# Recognition of a DUF3263 protein by an antibody Fv

The starting design was an antibody Fv seated against a largely helical patch of a DUF3263 domain-containing protein from Nocardiaceae. All structures and binding effects described here were computed, not measured.

Target sequence: MQRHTEDQIVLEFARKWEPYGGADASEILVCFGLSVDQYRARLQSALTRQSALDLDPTLYRRLLRYATTR

Starting design: VH: QVQLVESGGGVVQPGRSLRLSCAASGFTFSSYFMHWVRQAPGKGLEWVAVISASGGQTYSVDSVKGRFTISRDNSKNTLFLQMNSLRAEDTAVYYCAKGVHRFIPIGGMDVWGQGTTVTVSS VL: QSVLTQPPSVSAAPGQKVTISCSGSSSNIERGYVSWYQQLPGTAPKLLIYDNNKRPSGIPDRFSGSKSGTSTTLGITGLQTGDEADYYCGTFDTSIKGDVFGGGTKLTVL

Co-folded model of the target and the binder:
């Protein structure tokens, strides 16, 4: 339950930043206290859990591509 | 409660500068993207610029790039628009507007000020 | 002139329903999140719909939004004379990396 709620927060943040090409490092830091690399790892983990099954397949693919690009 | 109040408009000649301010209250200003939107007399809405919650990222419409700078002071709950090299086509009511989502750039603008008028004429 | 296309005007009688269309492209309405605004004469815009189809607190459910592909629609039922206003659609556009608005639709309540 706790992880599902955290996944929903990061997925909502990421999906609404997707049209911008991904969130800026300063906004990630302010919102989550994470570096970009830590955020990408958190997003990748959220995308692999069942909470991500509600995402549109095209959006899912774009987010996964972002999360795994280093 | 949640309130935005613009100021700094006026009548100026082409080529001059103005600085607009927007005082925010009733919400955590530093958590929201902020926008400037303008409306020429008898015309529709035109988005001008946006600044991220931290102030670290800005975007603006092509017609004002290089002339207008959006900025914010989160310690004073104030949004700014520095307008340089003003042209007649910049004549409009300028609104500041708050993004609807915390730390997120899209989805809409839920609170608007009443606007401040900028007139650029010779 | 406007990136998003709206009809310039619509009209209907009090108590009836009306829809206002907004057409865009794959770079804006399709990928972005649509919002709708009401502007009463001499006033600032007011948000009616955000995130395509959500109403902020205080907006009655007779206002609704929908999106399909590159098009979006504002629906207003139970029209009142106080609904006479200009209505704008807006969304993020990936090509300009900024927001775009429709040209506006003037609603006349007969």
């Amino acid at each position: 339950m706790q992880r599902h709620t955290e996944d929903q927060i990061v997925l909502e943040f990421a999906r609404k930043w997707e049209p911008y090409g991904g969130a800026d490092a300063s906004e990630i830091l302010v919102c989550f206290g994470l570096s970009v690399d830590q955020y990408r790892a958190r997003l990748q983990s959220a995308l692999t859990r069942q909470s991500a099954l509600d995402l549109d397949p095209t959006l899912y693919r774009r987010l996964l591509r972002y999360a795994t690009t280093r | 409660q949640v309130q935005l109040v613009e100021s700094g408009g006026g009548v100026v000649q082409p080529g001059r500068s103005l600085r607009l301010s927007c005082a925010a209250s009733g919400f955590t200003f530093s958590s929201y993207f902020m926008h400037w939107v303008r409306q020429a007399p008898g015309k529709g809405l035109e988005w001008v610029a946006v600044i991220s919650a931290s102030g670290g990222q800005t975007y603006s419409v092509d017609s004002v790039k290089g002339r207008f700078t959006i900025s914010r002071d989160n310690s004073k709950n104030t949004l700014f628009l520095q307008m340089n090299s003003l042209r007649a086509e910049d004549t409009a009511v300028y609104y500041c507007a708050k993004g609807v989502h915390r730390f997120i750039p899209i989805g809409g603008m839920d609170v608007w000020g009443q606007g401040t008028t900028v007139t650029v004429s010779s | 002139q406007s990136v998003l296309t709206q009809p310039p005007s619509v009209s209907a009688a009090p108590g009836q329903k009306v829809t206002i269309s907004c057409s865009g492209s794959s770079s804006n309405i399709e990928r972005g999140y649509v919002s709708w605004y009401q502007q009463l004469p001499g006033t600032a815009p007011k948000l009616l719909i955000y995130d395509n189809n959500k109403r902020p607190s205080g907006i009655p459910d007779r206002f609704s939004g929908s999106k399909s592909g590159t098009s979006t629609t504002l629906g207003i039922t139970g029209l009142q004379t106080g609904d006479e206003a200009d209505y704008y659609c807006g969304t993020f556009d990936t090509s300009i990396k900024g927001d775009v608005f429709g040209g506006g639709t003037k609603l006349t309540v007969l």

The prefixes H: and L: mark the antibody's heavy and light chains, each numbered sequentially; target residues have no prefix.

CDR-H3 lay across F13, K16, W17, P19 and Y20 and reached V30 and C31. CDR-H2 hydrogen-bonded to S26 and E27, while the light chain met R15, K16, E18, P19 and Y20. Each round mutated the running best, initially this design.

## Round 1: H:A53R/L:R31G/L:D51T

H:A53 made a backbone hydrogen bond to E27. L:R31 and L:D51 formed salt bridges with E18 and K16, but lay near the like charges of R62 and E12, respectively. Computed binding went down, and no reliable pose emerged. Removing both bridges may have outweighed any relief from repulsion.

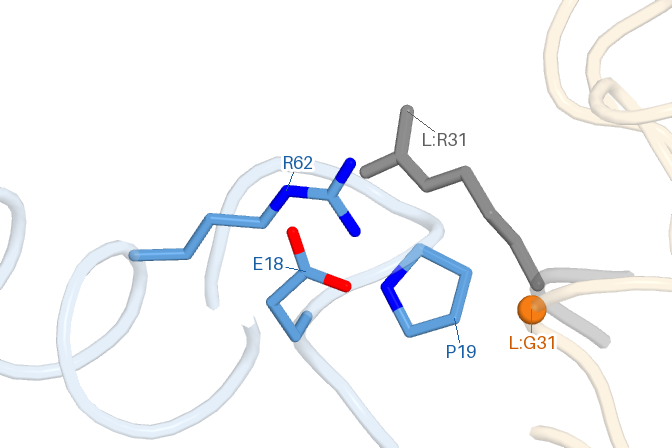
L:R31G overlaid on the earlier pose, with the old side chain gray, the new residue orange, and target E18, P19 and R62 blue. These views use one predicted model apiece and draw its polar contacts as dashes; the text follows the consensus of the predictions, so the two can differ.

## Round 2: L:Y33G

L:Y33, in CDR-L1, hydrogen-bonded to R15 and rested against K16. Glycine was predicted to impair binding and left the pose uncertain, probably because it could replace neither the hydroxyl nor the ring.

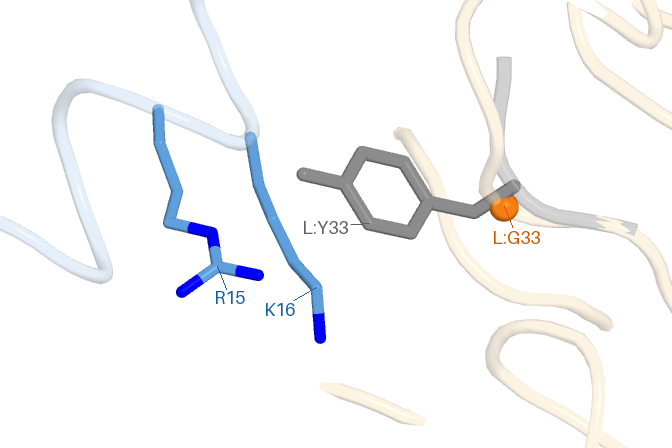
L:Y33G on the earlier pose, beside R15 and K16.

## Round 3: L:K97W

L:K97, in CDR-L3, only grazed Y20. Tryptophan was computed to be unfavorable, and the complex could not be placed with confidence. So faint an original contact did not explain the result.

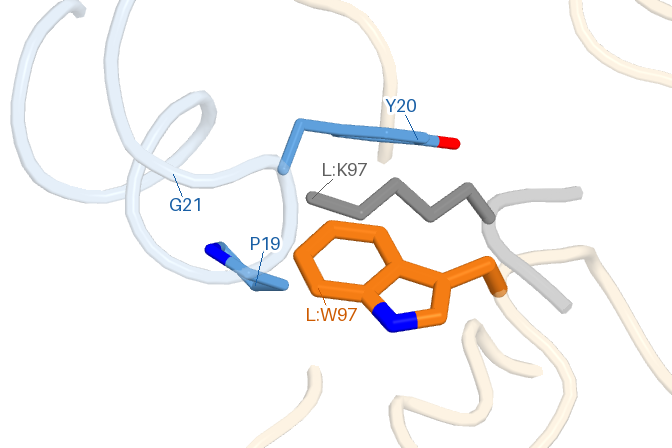
L:K97W near P19, Y20 and G21.

## Round 4: H:Y59V/H:I106D

H:Y59 leaned on Y20, and H:I106 on K16, P19 and Y20. The pair was predicted to be damaging and gave no dependable pose. Burying a carboxylate, shrinking the tyrosine, or both may have disrupted packing around Y20.

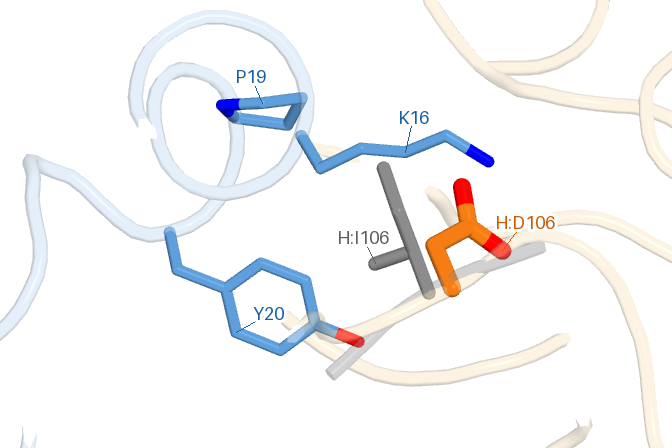
H:I106D with K16, P19 and Y20.

## Round 5: L:D51Y/L:F92L

L:D51 paired with K16, while L:F92 covered P19 and Y20. Computed binding fell, with the geometry unresolved. Losing either the charge pair or the flat aromatic face could have been responsible.

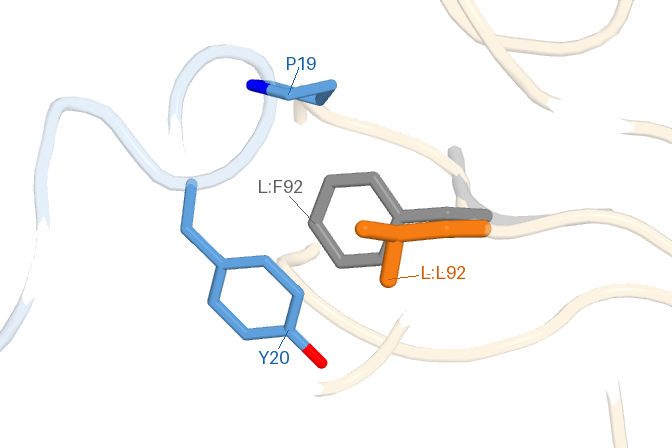
L:F92L on the earlier pose, beside P19 and Y20.

## Round 6: H:A53V

H:A53, in CDR-H2, held E27 through its backbone. With valine, computed binding rose sharply, and the variant became the running best.

The backbone bond persisted. Elsewhere, H:Q57 gained a hydrogen bond to the D24 backbone, and H:P105 packed against K16 as H:H101 ceased to. The small branched side chain may have settled the loop, although its own contacts did not explain so large a gain.

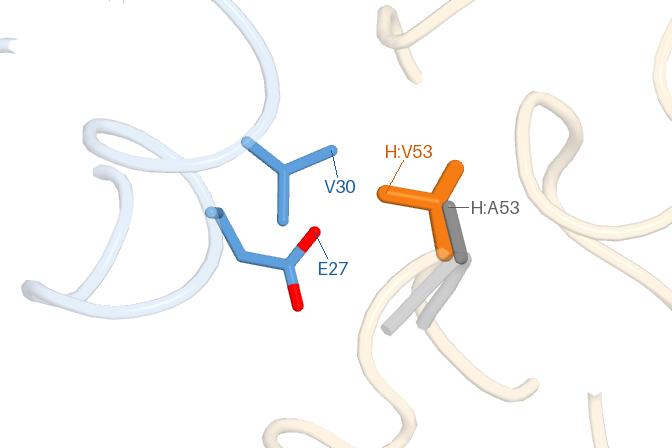
H:A53V beside E27 and V30.

## Round 7: H:I106H/L:G32Q

H:I106 touched K16, P19 and Y20; L:G32 had no lasting contact. The combination was predicted to impair binding. Histidine hydrogen-bonded to the K16 backbone but left P19, which the glutamine only brushed. The L:R31 bridge to E18 and H:I104 packing on E12 also disappeared, perhaps together outweighing the new bond.

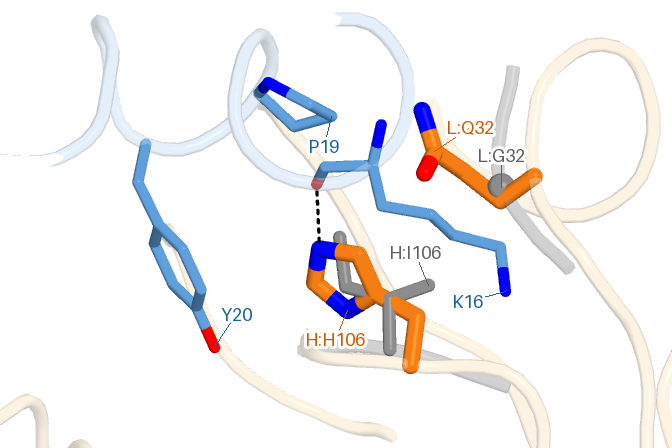
H:I106H/L:G32Q with K16, P19 and Y20.

## Round 8: H:F103Y/H:P105R

In CDR-H3, H:F103 lay on V30 and C31, and H:P105 nestled among K16, W17 and Y20. Computed binding dropped steeply, and no trustworthy pose was found. Arginine may have been too large for the proline's niche, or the added hydroxyl ill suited to a nonpolar patch.

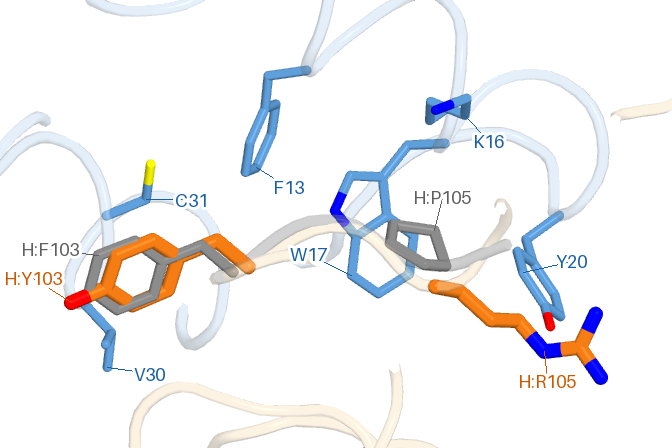
H:F103Y/H:P105R on the earlier pose, with K16, W17, Y20, V30 and C31.

## Round 9: L:Y33H/L:F92N/L:T94I

L:Y33 engaged R15 and K16, L:F92 covered P19 and Y20, and L:T94 skimmed P19. The trio was computed to be strongly unfavorable, with no clear binding geometry. Replacing two large rings with smaller polar groups plausibly eroded light-chain packing.

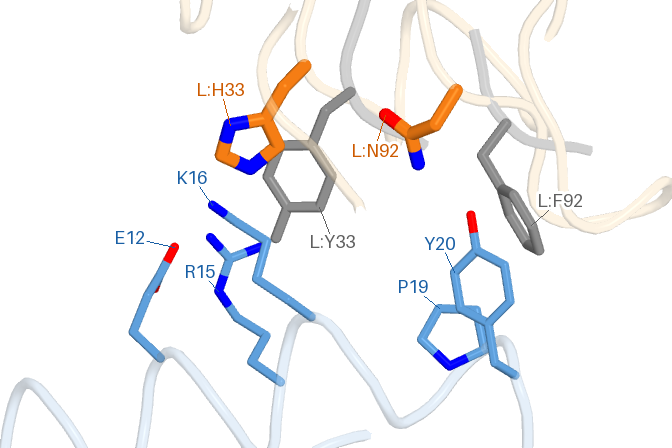
L:Y33H/L:F92N with R15, K16, P19 and Y20.

## Round 10: H:Q57N/H:R102P/H:P105R

H:Q57 contacted W17 and D24, H:R102 had no stable partner, and H:P105 met K16, W17 and Y20. These mutations were predicted to be severely damaging, and the pose was undetermined. Relocating a proline might have reshaped CDR-H3, while the shorter asparagine might have fallen short of D24.

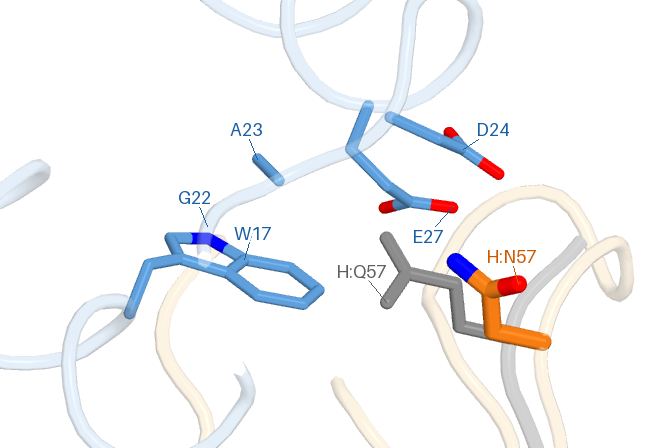
H:Q57N on the earlier pose, near W17, G22, A23 and D24.

## Round 11: H:F33S/H:S52A/H:I106F

H:F33 packed against W17, H:S52 hydrogen-bonded to E27, and H:I106 touched K16, P19 and Y20. Computed binding went far down. Serine lost W17, alanine touched E27 without a hydrogen bond, and phenylalanine exchanged P19 for W17. H:Y59 and H:P105 both lost Y20, suggesting a wider disturbance of the core.

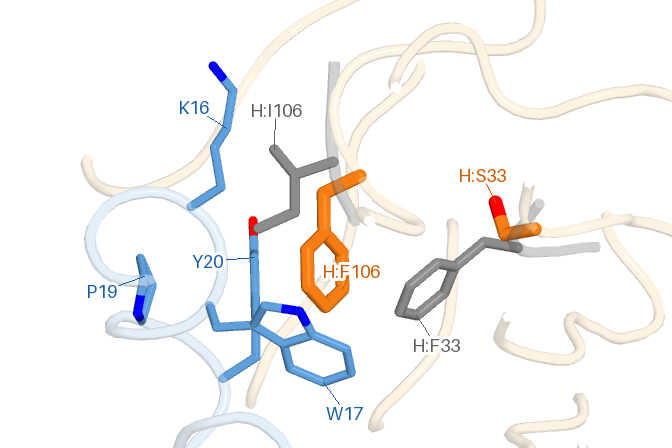
H:F33S/H:I106F with K16, W17, P19 and Y20.

## Round 12: H:V53R/H:F103I

H:V53 made the backbone bond to E27, and H:F103 covered V30 and C31. The pair was predicted to impair binding greatly and yielded no credible pose. As in round 1, arginine brought no evident benefit near the acidic E27, though neither round tested it alone.

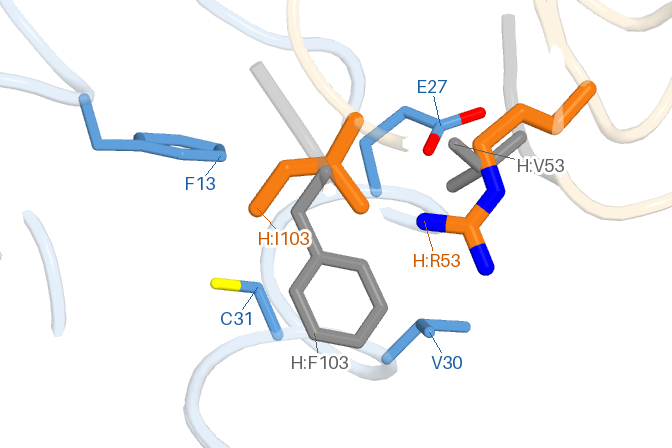
H:V53R/H:F103I with F13, E27, V30 and C31.

## Round 13: H:F33L/H:I106H

H:F33 rested on W17, and H:I106 on K16, P19 and Y20. The combination was predicted to be advantageous and was carried forward.

Leucine kept the W17 contact. Histidine packed against K16 and Y20 and hydrogen-bonded to the K16 backbone, while H:Q57 gained contacts with A23 and the G22 backbone. K16 lost its bonds to H:H101 and L:D51, but the latter no longer crowded E12. Since the same histidine had featured in round 7, its value probably depended on its partners, unless leucine supplied the gain.

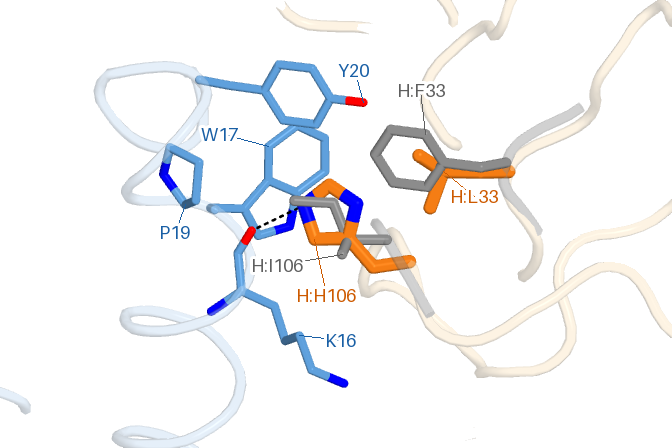
H:F33L/H:I106H with K16, W17, P19 and Y20.

## Round 14: H:Y59L

H:Y59, in CDR-H2, lay against Y20. Leucine lowered computed binding. It still reached Y20, and the L:D51 bridge to K16 returned, but H:S54 lost its bond to S26 and L:R31 its bridge to E18. An aromatic ring may have seated Y20 better.

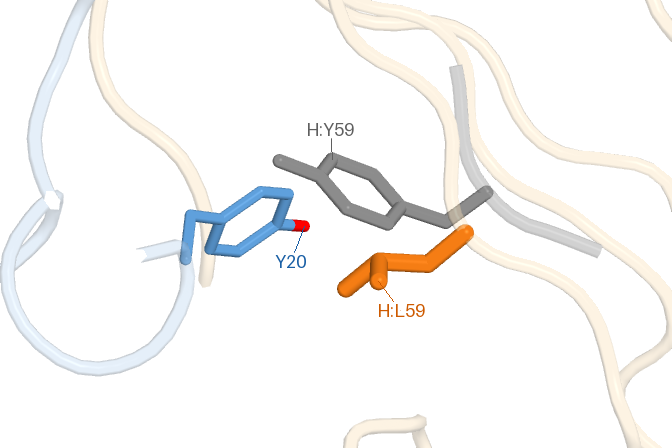
H:Y59L beside Y20.

## Round 15: H:S54Q/L:G32Q/L:I96L

H:S54 hydrogen-bonded to S26 and E27; neither light-chain residue touched the target consistently. Together the mutations were predicted to improve binding, and all three entered the running best.

H:Q54 gave up the serine's side-chain bonds but kept the backbone bond to E27 and spread over S26, E27 and V30. L:Q32 grazed P19, and L:L96 remained unengaged. H:H101 and L:D51 regained K16, while L:R31 lost E18 and H:S52 lost W17. Broader packing and the restored K16 bonds may have helped, but no mutation could be credited individually.

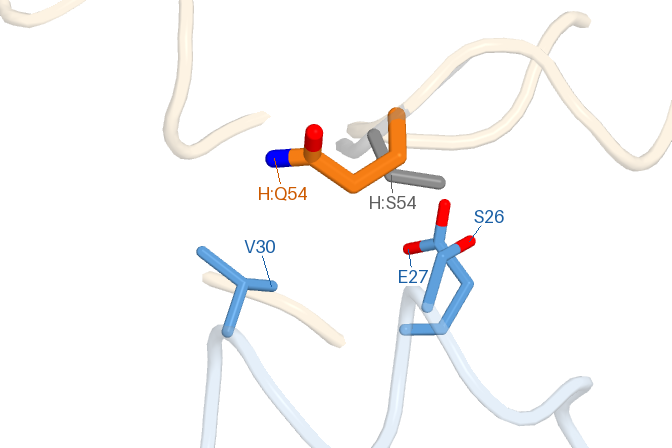
H:S54Q with S26, E27 and V30.

## Round 16: H:S52E/L:Y33F

H:S52 and L:Y33 hydrogen-bonded to E27 and R15, respectively. Replacing them was computed to be highly unfavorable and left the pose in doubt. Both hydroxyls were gone, and glutamate would probably have repelled E27.

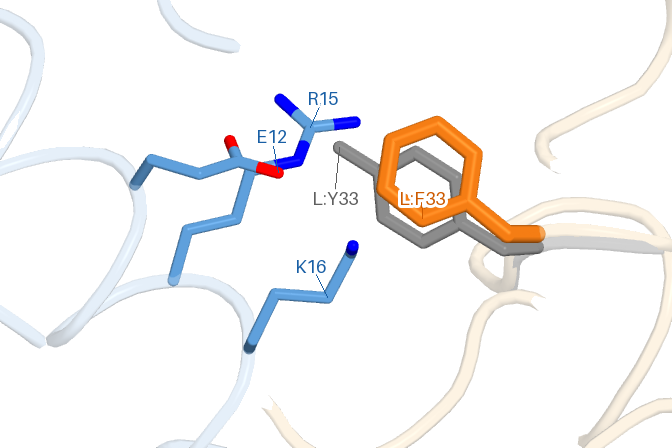
L:Y33F on the earlier pose, near E12, R15 and K16.

## Round 17: H:V50D/H:H106L

H:V50 scarcely reached Y20, while H:H106 contacted Y20 and K16, including the lysine's backbone. Computed binding fell markedly. Aspartate formed a salt bridge with K16, but leucine retained only the K16 packing. The bridge apparently could not repay the lost contacts and the likely cost of burying a charge.

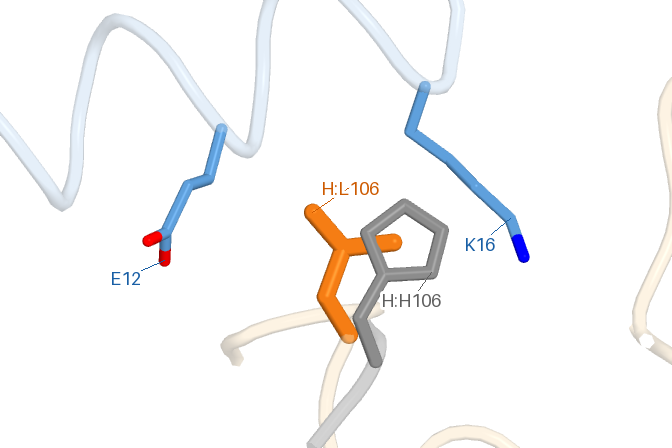
H:H106L with E12 and K16, the previous binder overlaid on the new pose.

## The final design

The best design overall came from round 15 and carried H:F33L/H:A53V/H:S54Q/H:I106H/L:G32Q/L:I96L. Its interface was modelled with confidence, and its predicted binding far exceeded that of the start.

Final sequence: VH: QVQLVESGGGVVQPGRSLRLSCAASGFTFSSYLMHWVRQAPGKGLEWVAVISVQGGQTYSVDSVKGRFTISRDNSKNTLFLQMNSLRAEDTAVYYCAKGVHRFIPHGGMDVWGQGTTVTVSS VL: QSVLTQPPSVSAAPGQKVTISCSGSSSNIERQYVSWYQQLPGTAPKLLIYDNNKRPSGIPDRFSGSKSGTSTTLGITGLQTGDEADYYCGTFDTSLKGDVFGGGTKLTVL

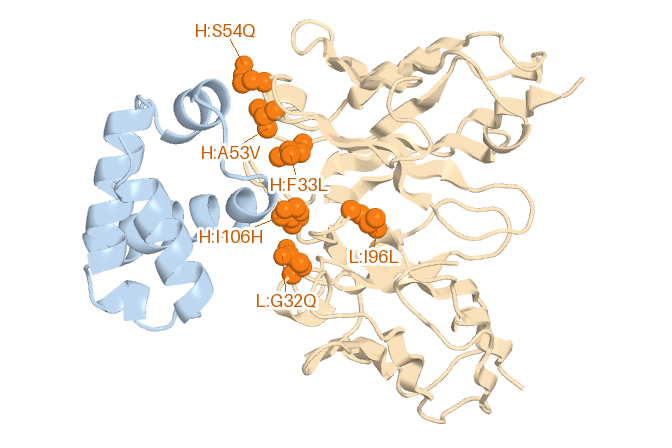
The final complex, with the target pale blue, the binder pale orange and side chains differing from the start as orange spheres.

## What the target wanted

The predictions favored close packing around K16, W17 and Y20: a nonpolar side chain at H:33, proline at H:105 and an aromatic ring at H:59. Histidine at H:106, accompanied by H:L33, added a backbone hydrogen bond. Phenylalanines at H:103 and L:92 covered V30/C31 and P19/Y20, although their replacements were tested only in combination.

Around E27, the predictions favored neutral residues: a small hydroxyl at H:52, glutamine at H:54 as part of a combined change, and valine at H:53, the only mutation to raise computed binding alone. R15 and K16 were met by tyrosine at L:33, with H:H101 and L:D51 also holding the lysine.

The predictions argued against stripping the ring from L:33 or H:59, and against tryptophan at L:97. Every variant that introduced a charged residue also lowered computed binding, even when a salt bridge formed, though each carried other mutations too.